Designing a minibinder for a GNAT family acetyltransferase

The target is a GNAT family acetyltransferase from Streptococcus merionis.

Target sequence: MKIISYQKDYLDDCLSLYQVLGYPVDKLSLDDRLKAILSQEDYQLDLAIIEHRAVGMIAYAKMPFFERDGSYLRILALAVHGDYQRRGVGNALLEHLKQVARKENSLALAVNSGLTEERKGAHQFYLANGFKPSTQGFGRYL

Starting binder sequence: SAEGAALGGFDLDGFSDEQFDRNYDFVLDLFDIVDDNAETLSEEEIEEKLESKFEDFLDEVSDWSDDNKETLKALFRRGKANMLEDLRFKRQ

Structure prediction before any mutation:
Amino acid sequence: MKIISYQKDYLDDCLSLYQVLGYPVDKLSLDDRLKAILSQEDYQLDLAIIEHRAVGMIAYAKMPFFERDGSYLRILALAVHGDYQRRGVGNALLEHLKQVARKENSLALAVNSGLTEERKGAHQFYLANGFKPSTQGFGRYL
Amino acid sequence: SAEGAALGGFDLDGFSDEQFDRNYDFVLDLFDIVDDNAETLSEEEIEEKLESKFEDFLDEVSDWSDDNKETLKALFRRGKANMLEDLRFKRQ
């Protein structure tokens, strides 16, 4: 398994990963969306590759702290193809992100995860990877 | 999303909601063991406490399926490894 930065050659695999994520999208719209997002220096999408297929993805942003010097990485999306679950792909993506953070001297990894029943597996996944529950998040759509 | 990261493909087969909740509380207890002892105990002493806590947990859930107990063991090994690595890093 190899972890690489997003490349357009993997766009079709990313369509499948977006379906797993619960946000189905057509190819042209996803291509435009990723071009726009990834043109921004602090945003990254990394792919887990097995046998020339992207079977997992992690999207994250480098975030400066306001309350102290330094930065952290915020996880914005993480998906693993259904046929590759329980093969350590998610664990490998988080281990990779830990190494990215260490190399660039980011001080923390952060993720917010919803409170719904469907998210209990994700909570367990993050706990097993050293994330602590720390704060309650609040959101308001306008 | 504005409320949290988009997530997909996190399926730990065979756990009920109650089993997820039980393991969640157990892992919080592990974090407390590390945090409460980080300034006073060696890494080896902390690991021993984590392992003792896990043995007690396995006794408490002895009626869970063999597959579910194997999943708990894998989760514990990974969680312990991450907690101890973070402790080592903080002490440097």

Every structure and binding outcome here comes from computation, not from experiment.

1. Is a candidate changing serine 1 to tryptophan, alanine 2 to leucine, alanine 6 to methionine and asparagine 23 to threonine a stronger or weaker predicted binder than the starting design? Result: Much weaker. No reliable binding arrangement emerges. Originally, binder Ala2 rests on target Tyr141, Ala6 fits against target Leu21, Tyr23 and Ala77, and Asn23 hydrogen-bonds to target Gln124. Larger side chains may crowd the binder's N-terminal segment, but no single change can be blamed.

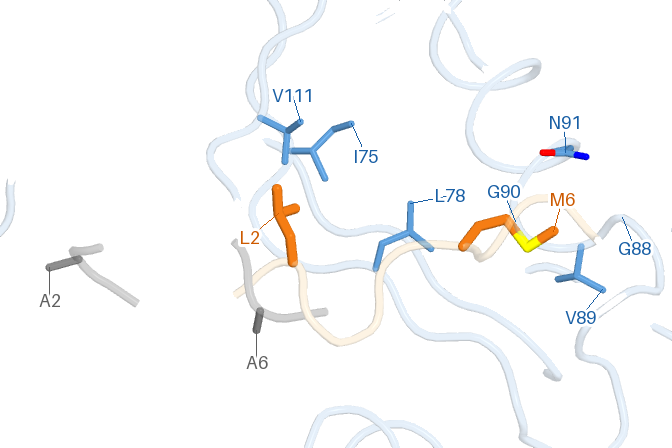
Binder alanine 6 to methionine and alanine 2 to leucine, overlaid on the earlier pose near target Ile75, Leu78 and Val111, with old side chains gray, new ones orange and target residues blue. Throughout, dashed lines are the polar contacts of just the one model drawn; only those that persist from model to model count as bonds in the text.

2. How does changing alanine 2 to glycine, glycine 8 to histidine, leucine 12 to isoleucine and tyrosine 24 to glutamate affect predicted binding? Result: The candidate probably underperforms the incumbent, still the starting design. In the binder's loop, His8 reaches target Val20 and Leu21 but drops the backbone bond to Val80, while Ile12 gains target Gly121 and Gln124. Binder Gly2 releases target Tyr141, and Glu24 loses target Pro133. The losses apparently outweigh the gains.

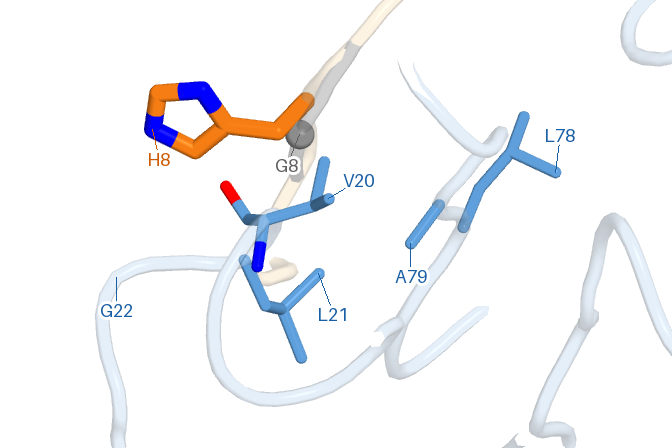
Binder glycine 8 to histidine, beside target Val20, Leu21 and Leu78.

3. Is changing glutamate 85 to aspartate predicted to harm or help the complex? Result: It helps, and this candidate becomes the incumbent. Either acid, on the binder's third helix, forms salt bridges with target Lys98 and Arg102. The shorter aspartate may hold its charge in place with less flexibility, though the contacts themselves do not explain the gain.

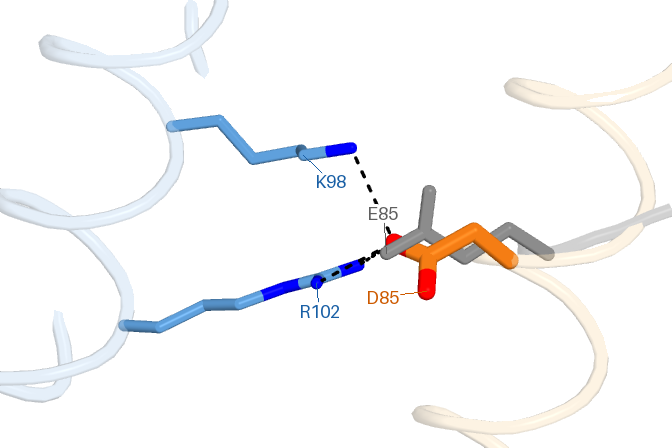
Binder glutamate 85 to aspartate, with target Lys98 and Arg102.

4. Does changing leucine 75 to glutamine cost predicted affinity? Result: Yes, a great deal. Binder Leu75, on the third helix, lies against target Gln124, which glutamine only grazes. Binder Asn23 also loses its hydrogen bond to that residue, and Phe20 leaves target Gly121. The hydrophobic leucine probably helps seat the neighboring binder side chains.

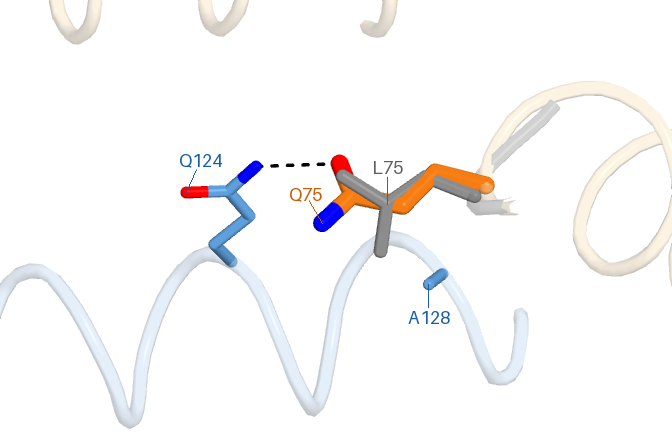
Binder leucine 75 to glutamine, near target Gln124 and Ala128.

5. Does changing leucine 7 to alanine, aspartate 11 to glutamate, phenylalanine 31 to tyrosine and arginine 78 to aspartate strengthen the modelled hold on the target? Result: No, it weakens sharply, and the binder cannot be placed with confidence. In the incumbent, Leu7 contacts target Leu78, Ala122 and Tyr126, Asp11 bonds to target Arg86, Phe31 covers target Gly130 to Lys132, and Arg78 hydrogen-bonds to target Asn91 and Asn129. Shortening binder residues 7 and 78 could undermine separate anchors at once.

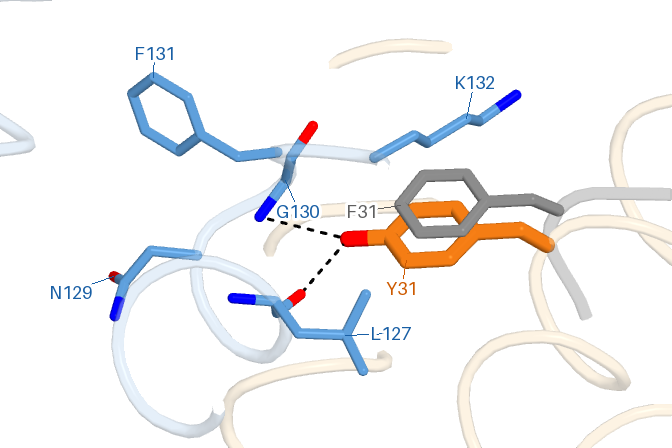
Binder phenylalanine 31 to tyrosine, beside target Gly130, Phe131 and Lys132.

6. Does changing alanine 2 to glutamate, glycine 4 to aspartate, arginine 78 to tyrosine and aspartate 85 to glutamate give a stronger or weaker predicted binder? Result: A weaker one. The pose moves, and although binder Asp4 pairs with target Arg119, Glu2 leaves target Tyr141. Binder Tyr78 keeps a hydrogen bond to target Asn129 but no longer bonds to Asn91. Glu85 retains its salt bridges yet undoes the earlier favorable change, which may contribute.

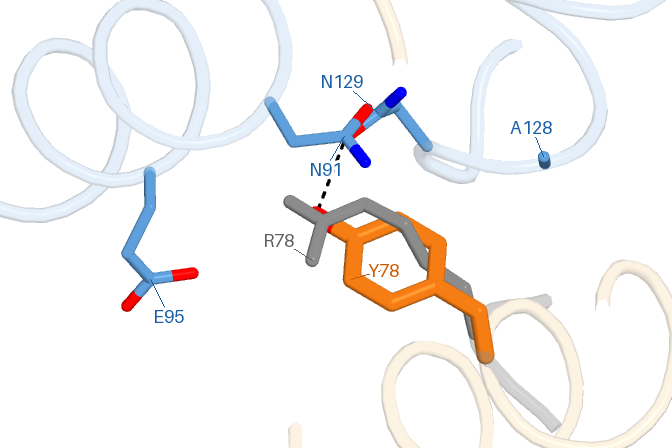
Binder arginine 78 to tyrosine, with target Asn91, Ala128 and Asn129.

7. How is the candidate changing aspartate 17 to asparagine expected to compare with the incumbent? Result: It probably matches it, and the incumbent stays. Binder Asp17, on the first helix, sits near the like charge of target Glu117. Neutral asparagine hydrogen-bonds to that glutamate and touches target Lys120. The chemistry looks more compatible, but the original repulsion apparently costs little.

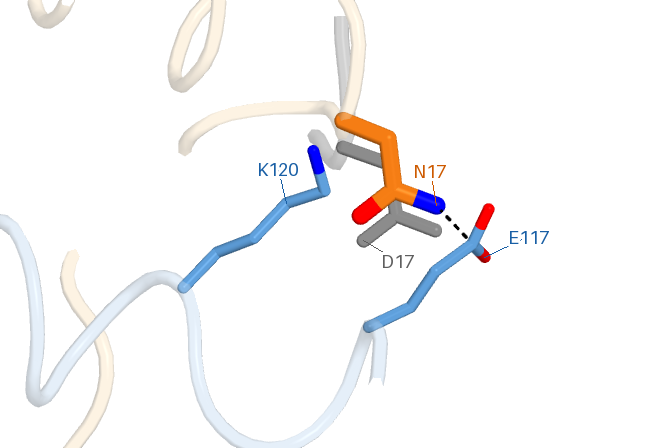
Binder aspartate 17 to asparagine, with target Glu117 and Lys120.

8. Is changing alanine 5 to glycine and leucine 7 to tyrosine harmful or helpful in the model? Result: Helpful, and both changes enter the incumbent. The binder's N-terminal segment slides along the target. Binder residue 5 gives up target Leu76 and Asn112, and Tyr7 lies on target Gly121, Ala122 and Phe125, where leucine touched Leu78, Ala122 and Tyr126. Binder Ser1 now meets target Ile75 and Leu76, Ala2 meets Leu21, and Glu3 pairs with Arg119. Glycine's flexibility and the broad aromatic ring may together favor this alignment.

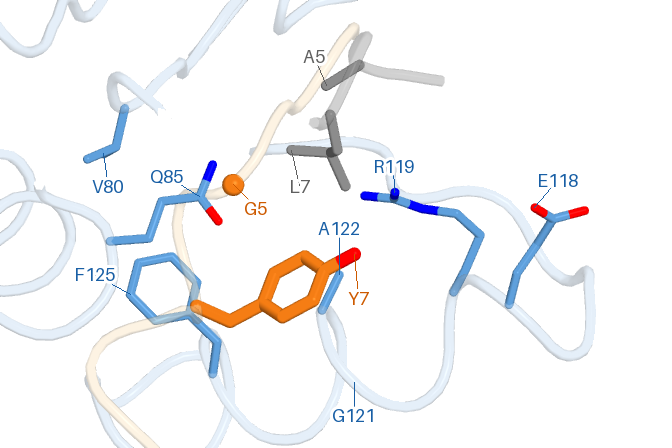
Binder leucine 7 to tyrosine and alanine 5 to glycine, with the old binder overlaid on the new pose near target Val80, Gly121, Ala122 and Phe125.

9. Is predicted affinity lost on changing glutamate 3 to threonine, glycine 4 to glutamine, tyrosine 7 to isoleucine and tyrosine 24 to phenylalanine? Result: Yes. In the binder's strand, Thr3 loses the salt bridge to target Arg119 and hydrogen bond to Tyr126, and Gln4 loses backbone pairing with target Leu78 and Val80. Binder Ile7 keeps only target Phe125. Phe24 preserves tyrosine's contacts, so the N-terminal changes are the likelier cause.

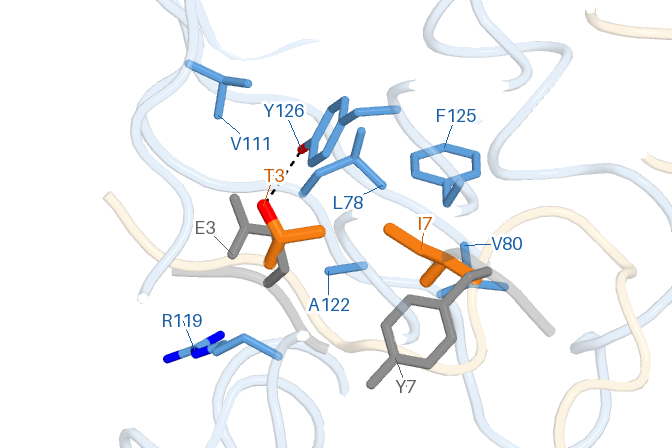
Binder glutamate 3 to threonine and tyrosine 7 to isoleucine, near target Arg119, Phe125 and Tyr126.

10. Does changing phenylalanine 89 to tyrosine tighten predicted binding? Result: No, binding becomes far weaker. Either ring, late in the binder's third helix, rests against target Arg102. The pose shifts, however, and distant binder Ser1 and Ala2 lose target Ile75, Leu76 and Leu21. Local contacts do not explain why one added hydroxyl has so large an effect.

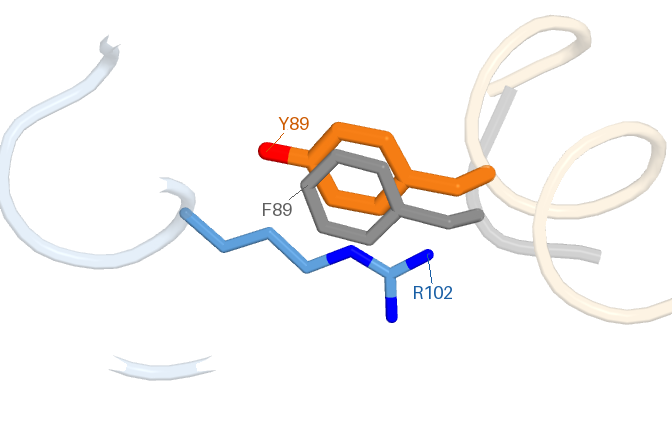
Binder phenylalanine 89 to tyrosine, beside target Arg102.

11. Which better describes the candidate changing aspartate 21, valine 27 and phenylalanine 31 each to asparagine, and arginine 78 to glutamate: a stronger or a weaker predicted binder? Result: A far weaker one, with no dependable model of the complex. The changes remove the charge pairing binder Asp21 with target Lys120, the nonpolar groups covering target Leu127 and Gly130 to Lys132, and the arginine bonded to target Asn91 and Asn129. Their combined loss plausibly unseats both contacting helices.

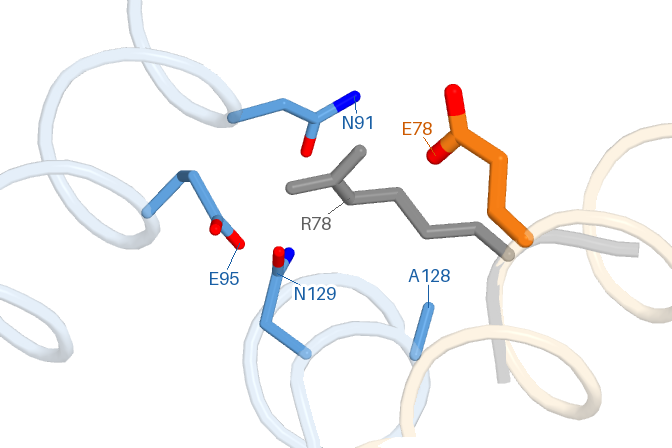
Binder arginine 78 to glutamate, overlaid on the earlier pose near target Asn91, Glu95 and Asn129.

12. What is the predicted effect of changing alanine 6 to lysine? Result: The candidate roughly matches the incumbent, which stays. Binder Ala6 touches target Leu78 and Phe125, whereas lysine contacts target Gln85 and bonds through its backbone to Arg86, despite their like charges. Binder Tyr7 gains target Leu78, Ala79 and Val80 as Ser1 and Ala2 lose contacts. This loop seems able to rearrange and compensate.

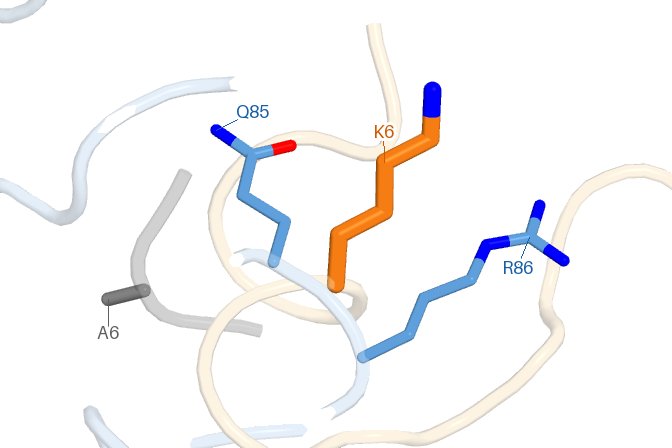
Binder alanine 6 to lysine, with the old binder overlaid on the new pose near target Gln85 and Arg86.

13. Is changing glutamate 3 to alanine, alanine 6 to leucine, phenylalanine 31 to tyrosine and aspartate 85 to leucine expected to harm or help? Result: It is very harmful. Binder Ala3 cannot pair with target Arg119, nor Leu85 with target Lys98 and Arg102. Binder Leu6 trades target Leu78 and Phe125 for Arg86. Tyr31 adds hydrogen bonds to the backbone of target Gly130 and Phe131, but these probably cannot offset the missing charge pairs.

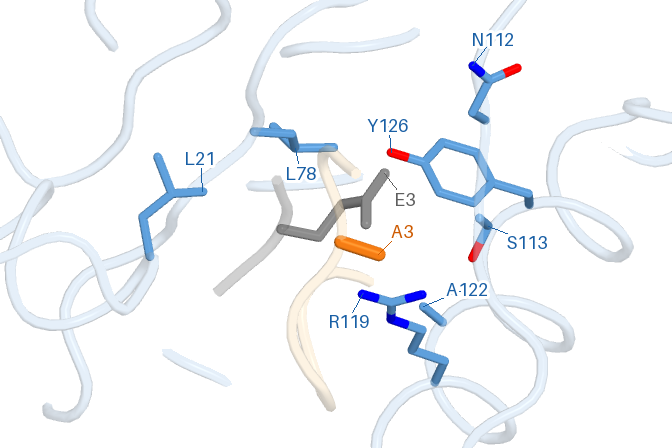
Binder glutamate 3 to alanine, near target Arg119, Ala122 and Tyr126.

14. Does the candidate changing glycine 4 to alanine, aspartate 11 to asparagine, valine 27 to methionine and leucine 58 to methionine lose predicted affinity? Result: No, it gains affinity and becomes the incumbent. Binder Ala4 keeps the backbone pairing with target Leu78 and Val80 while adding contact with Val20 and Leu21. Binder Asn11 gives up a salt bridge to target Arg86, Met27 stays on target Leu127, and residue 58 remains off the interface. Alanine's methyl group is a plausible source of the gain, but is not tested alone.

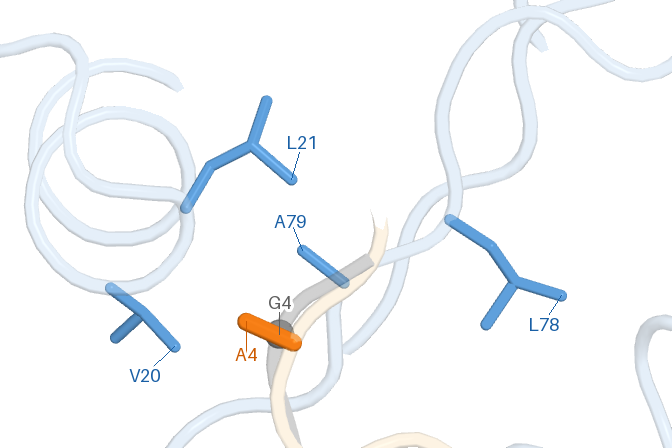
Binder glycine 4 to alanine, beside target Val20, Leu21 and Leu78.

15. Does changing glutamate 3 to lysine and aspartate 85 to tyrosine strengthen the computed interaction? Result: No, it weakens. Binder Lys3 abandons target Arg119 and Tyr126, and the pose shifts. Binder Tyr85 still touches target Lys98 and hydrogen-bonds to Arg102, but forms no salt bridge. These basic target sites appear better served by acids.

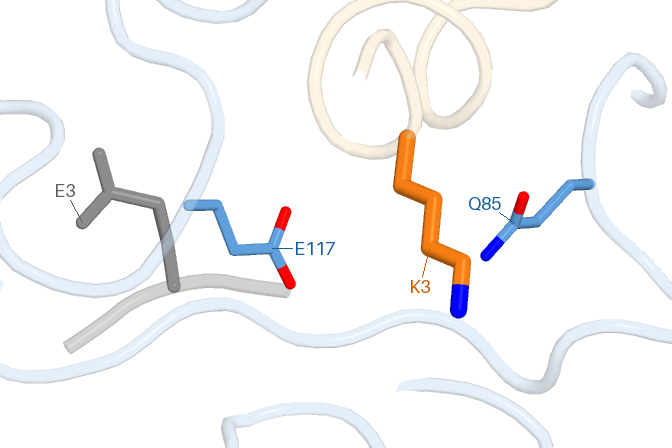
Binder glutamate 3 to lysine, with the old binder overlaid on the new pose near target Gln85 and Glu117.

16. Does changing aspartate 21 to phenylalanine, leucine 28 to methionine, aspartate 86 to glutamine and phenylalanine 89 to tryptophan make a stronger or weaker predicted binder? Result: A much weaker one, whose position on the target is uncertain. In the incumbent, Asp21 pairs with target Lys120, Leu28 touches target Pro133, and Asp86 and Phe89 meet target Arg102. Removing the acids and enlarging the ring could each contribute.

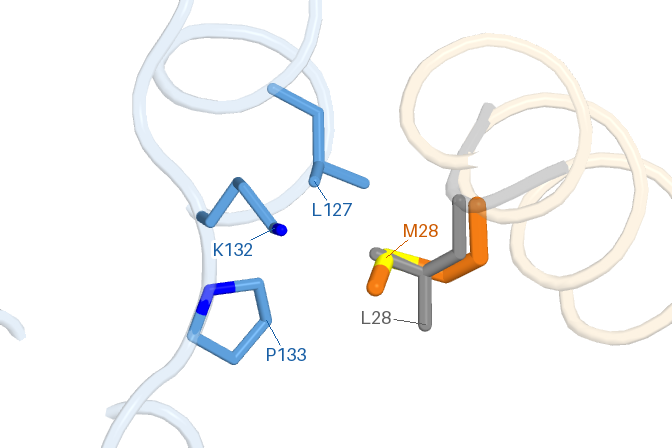
Binder leucine 28 to methionine, near target Leu127, Lys132 and Pro133.

17. How does changing asparagine 23 to tyrosine affect the modelled complex? Result: It probably falls far short of the incumbent. On the binder's first helix, the hydrogen bond to target Gln124 gives way to a ring pressed against Gln124 and Leu127. The pose shifts, and binder Ser1 and Ala2 lose contacts. This spot seems to need asparagine's particular size and hydrogen bonding.

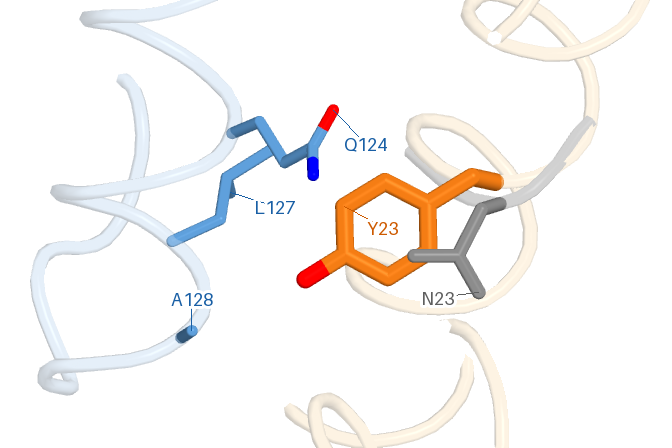
Binder asparagine 23 to tyrosine, with target Gln124, Leu127 and Ala128.

18. Is changing glutamate 3 to lysine, alanine 4 to valine, phenylalanine 31 to lysine and arginine 78 to valine predicted to be harmful or helpful? Result: Severely harmful. In a shifted pose, binder Lys3 loses target Arg119, and Val4 exchanges strand pairing for contact with target Ala122, Phe125 and Tyr126. Binder Lys31 bonds to the target backbone but leaves Gly130, while Val78 touches only target Ala128. Disturbing the strand and both helices together probably explains the drop.

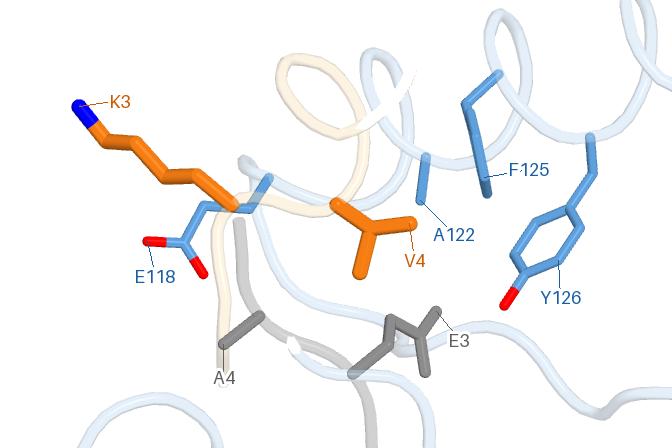
Binder alanine 4 to valine and glutamate 3 to lysine, with the old binder overlaid on the new pose near target Glu118, Ala122, Phe125 and Tyr126.

19. Does changing leucine 28 to tyrosine and arginine 78 to glutamate reduce predicted affinity? Result: Yes. Binder Tyr28 keeps target Pro133 and adds Lys132, which also pairs with binder Asp32. Binder Glu78, however, touches only target Ala128, losing the hydrogen bonds to Asn91 and Asn129. That loss is the likelier cause, since glutamate is shorter than arginine and cannot donate such bonds.

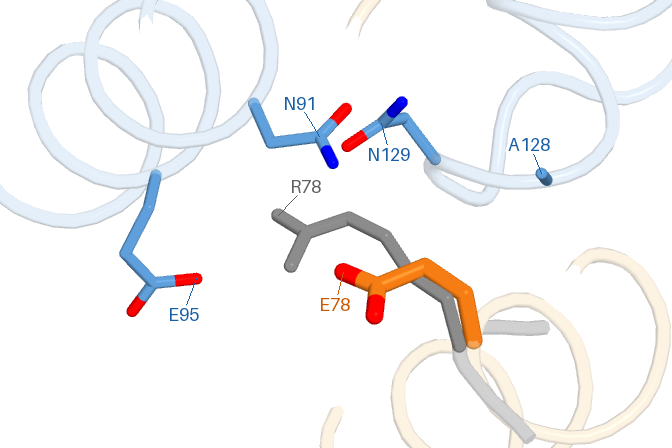
Binder arginine 78 to glutamate, with target Asn91, Glu95, Ala128 and Asn129.

The best design overall is candidate 14, which also carries the changes from candidates 3 and 8. It is predicted to bind far better than the starting design, with a confidently modelled interface.

Final binder sequence: SAEAGAYGGFNLDGFSDEQFDRNYDFMLDLFDIVDDNAETLSEEEIEEKLESKFEDFMDEVSDWSDDNKETLKALFRRGKANMLDDLRFKRQ

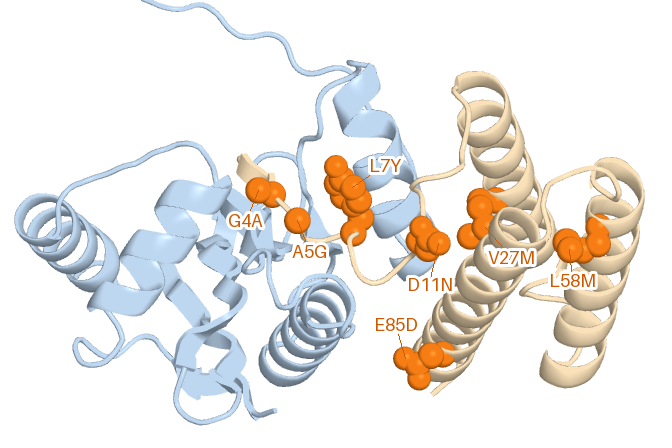
The whole final complex, with the target pale blue, the binder pale orange and side chains that differ from the start as orange spheres.

The predictions favor a short binder strand paired with target Leu76, Leu78 and Val80, with small residues at binder positions 2 and 4 and glutamate at 3 facing target Arg119. In the following loop, they favor Gly5 together with an aromatic Tyr7 over target Gly121, Ala122 and Phe125.

On the binder's first helix, the favored pattern places Phe20, Tyr24, Met27, Leu28 and Phe31 along the target surface from Lys120 to Pro133. Asn23 bonds to target Gln124, and Asp21 and Asp35 pair with target Lys120 and Lys132. On the third helix, the predictions favor hydrophobic Leu75, Arg78 bonding to target Asn91 and Asn129, Asp85 facing target Lys98 and Arg102, and Asp86 and Phe89 beside that same arginine.

Binder positions 6 and 17 tolerate lysine and asparagine respectively. The clearest changes to avoid, each predicted to be very costly alone, are glutamine at 75 and tyrosine at 23 or 89. The predictions also disfavor replacing binder Glu3, Phe31 or Arg78, or removing the charge at 21 or 85, although that evidence comes only from combined changes.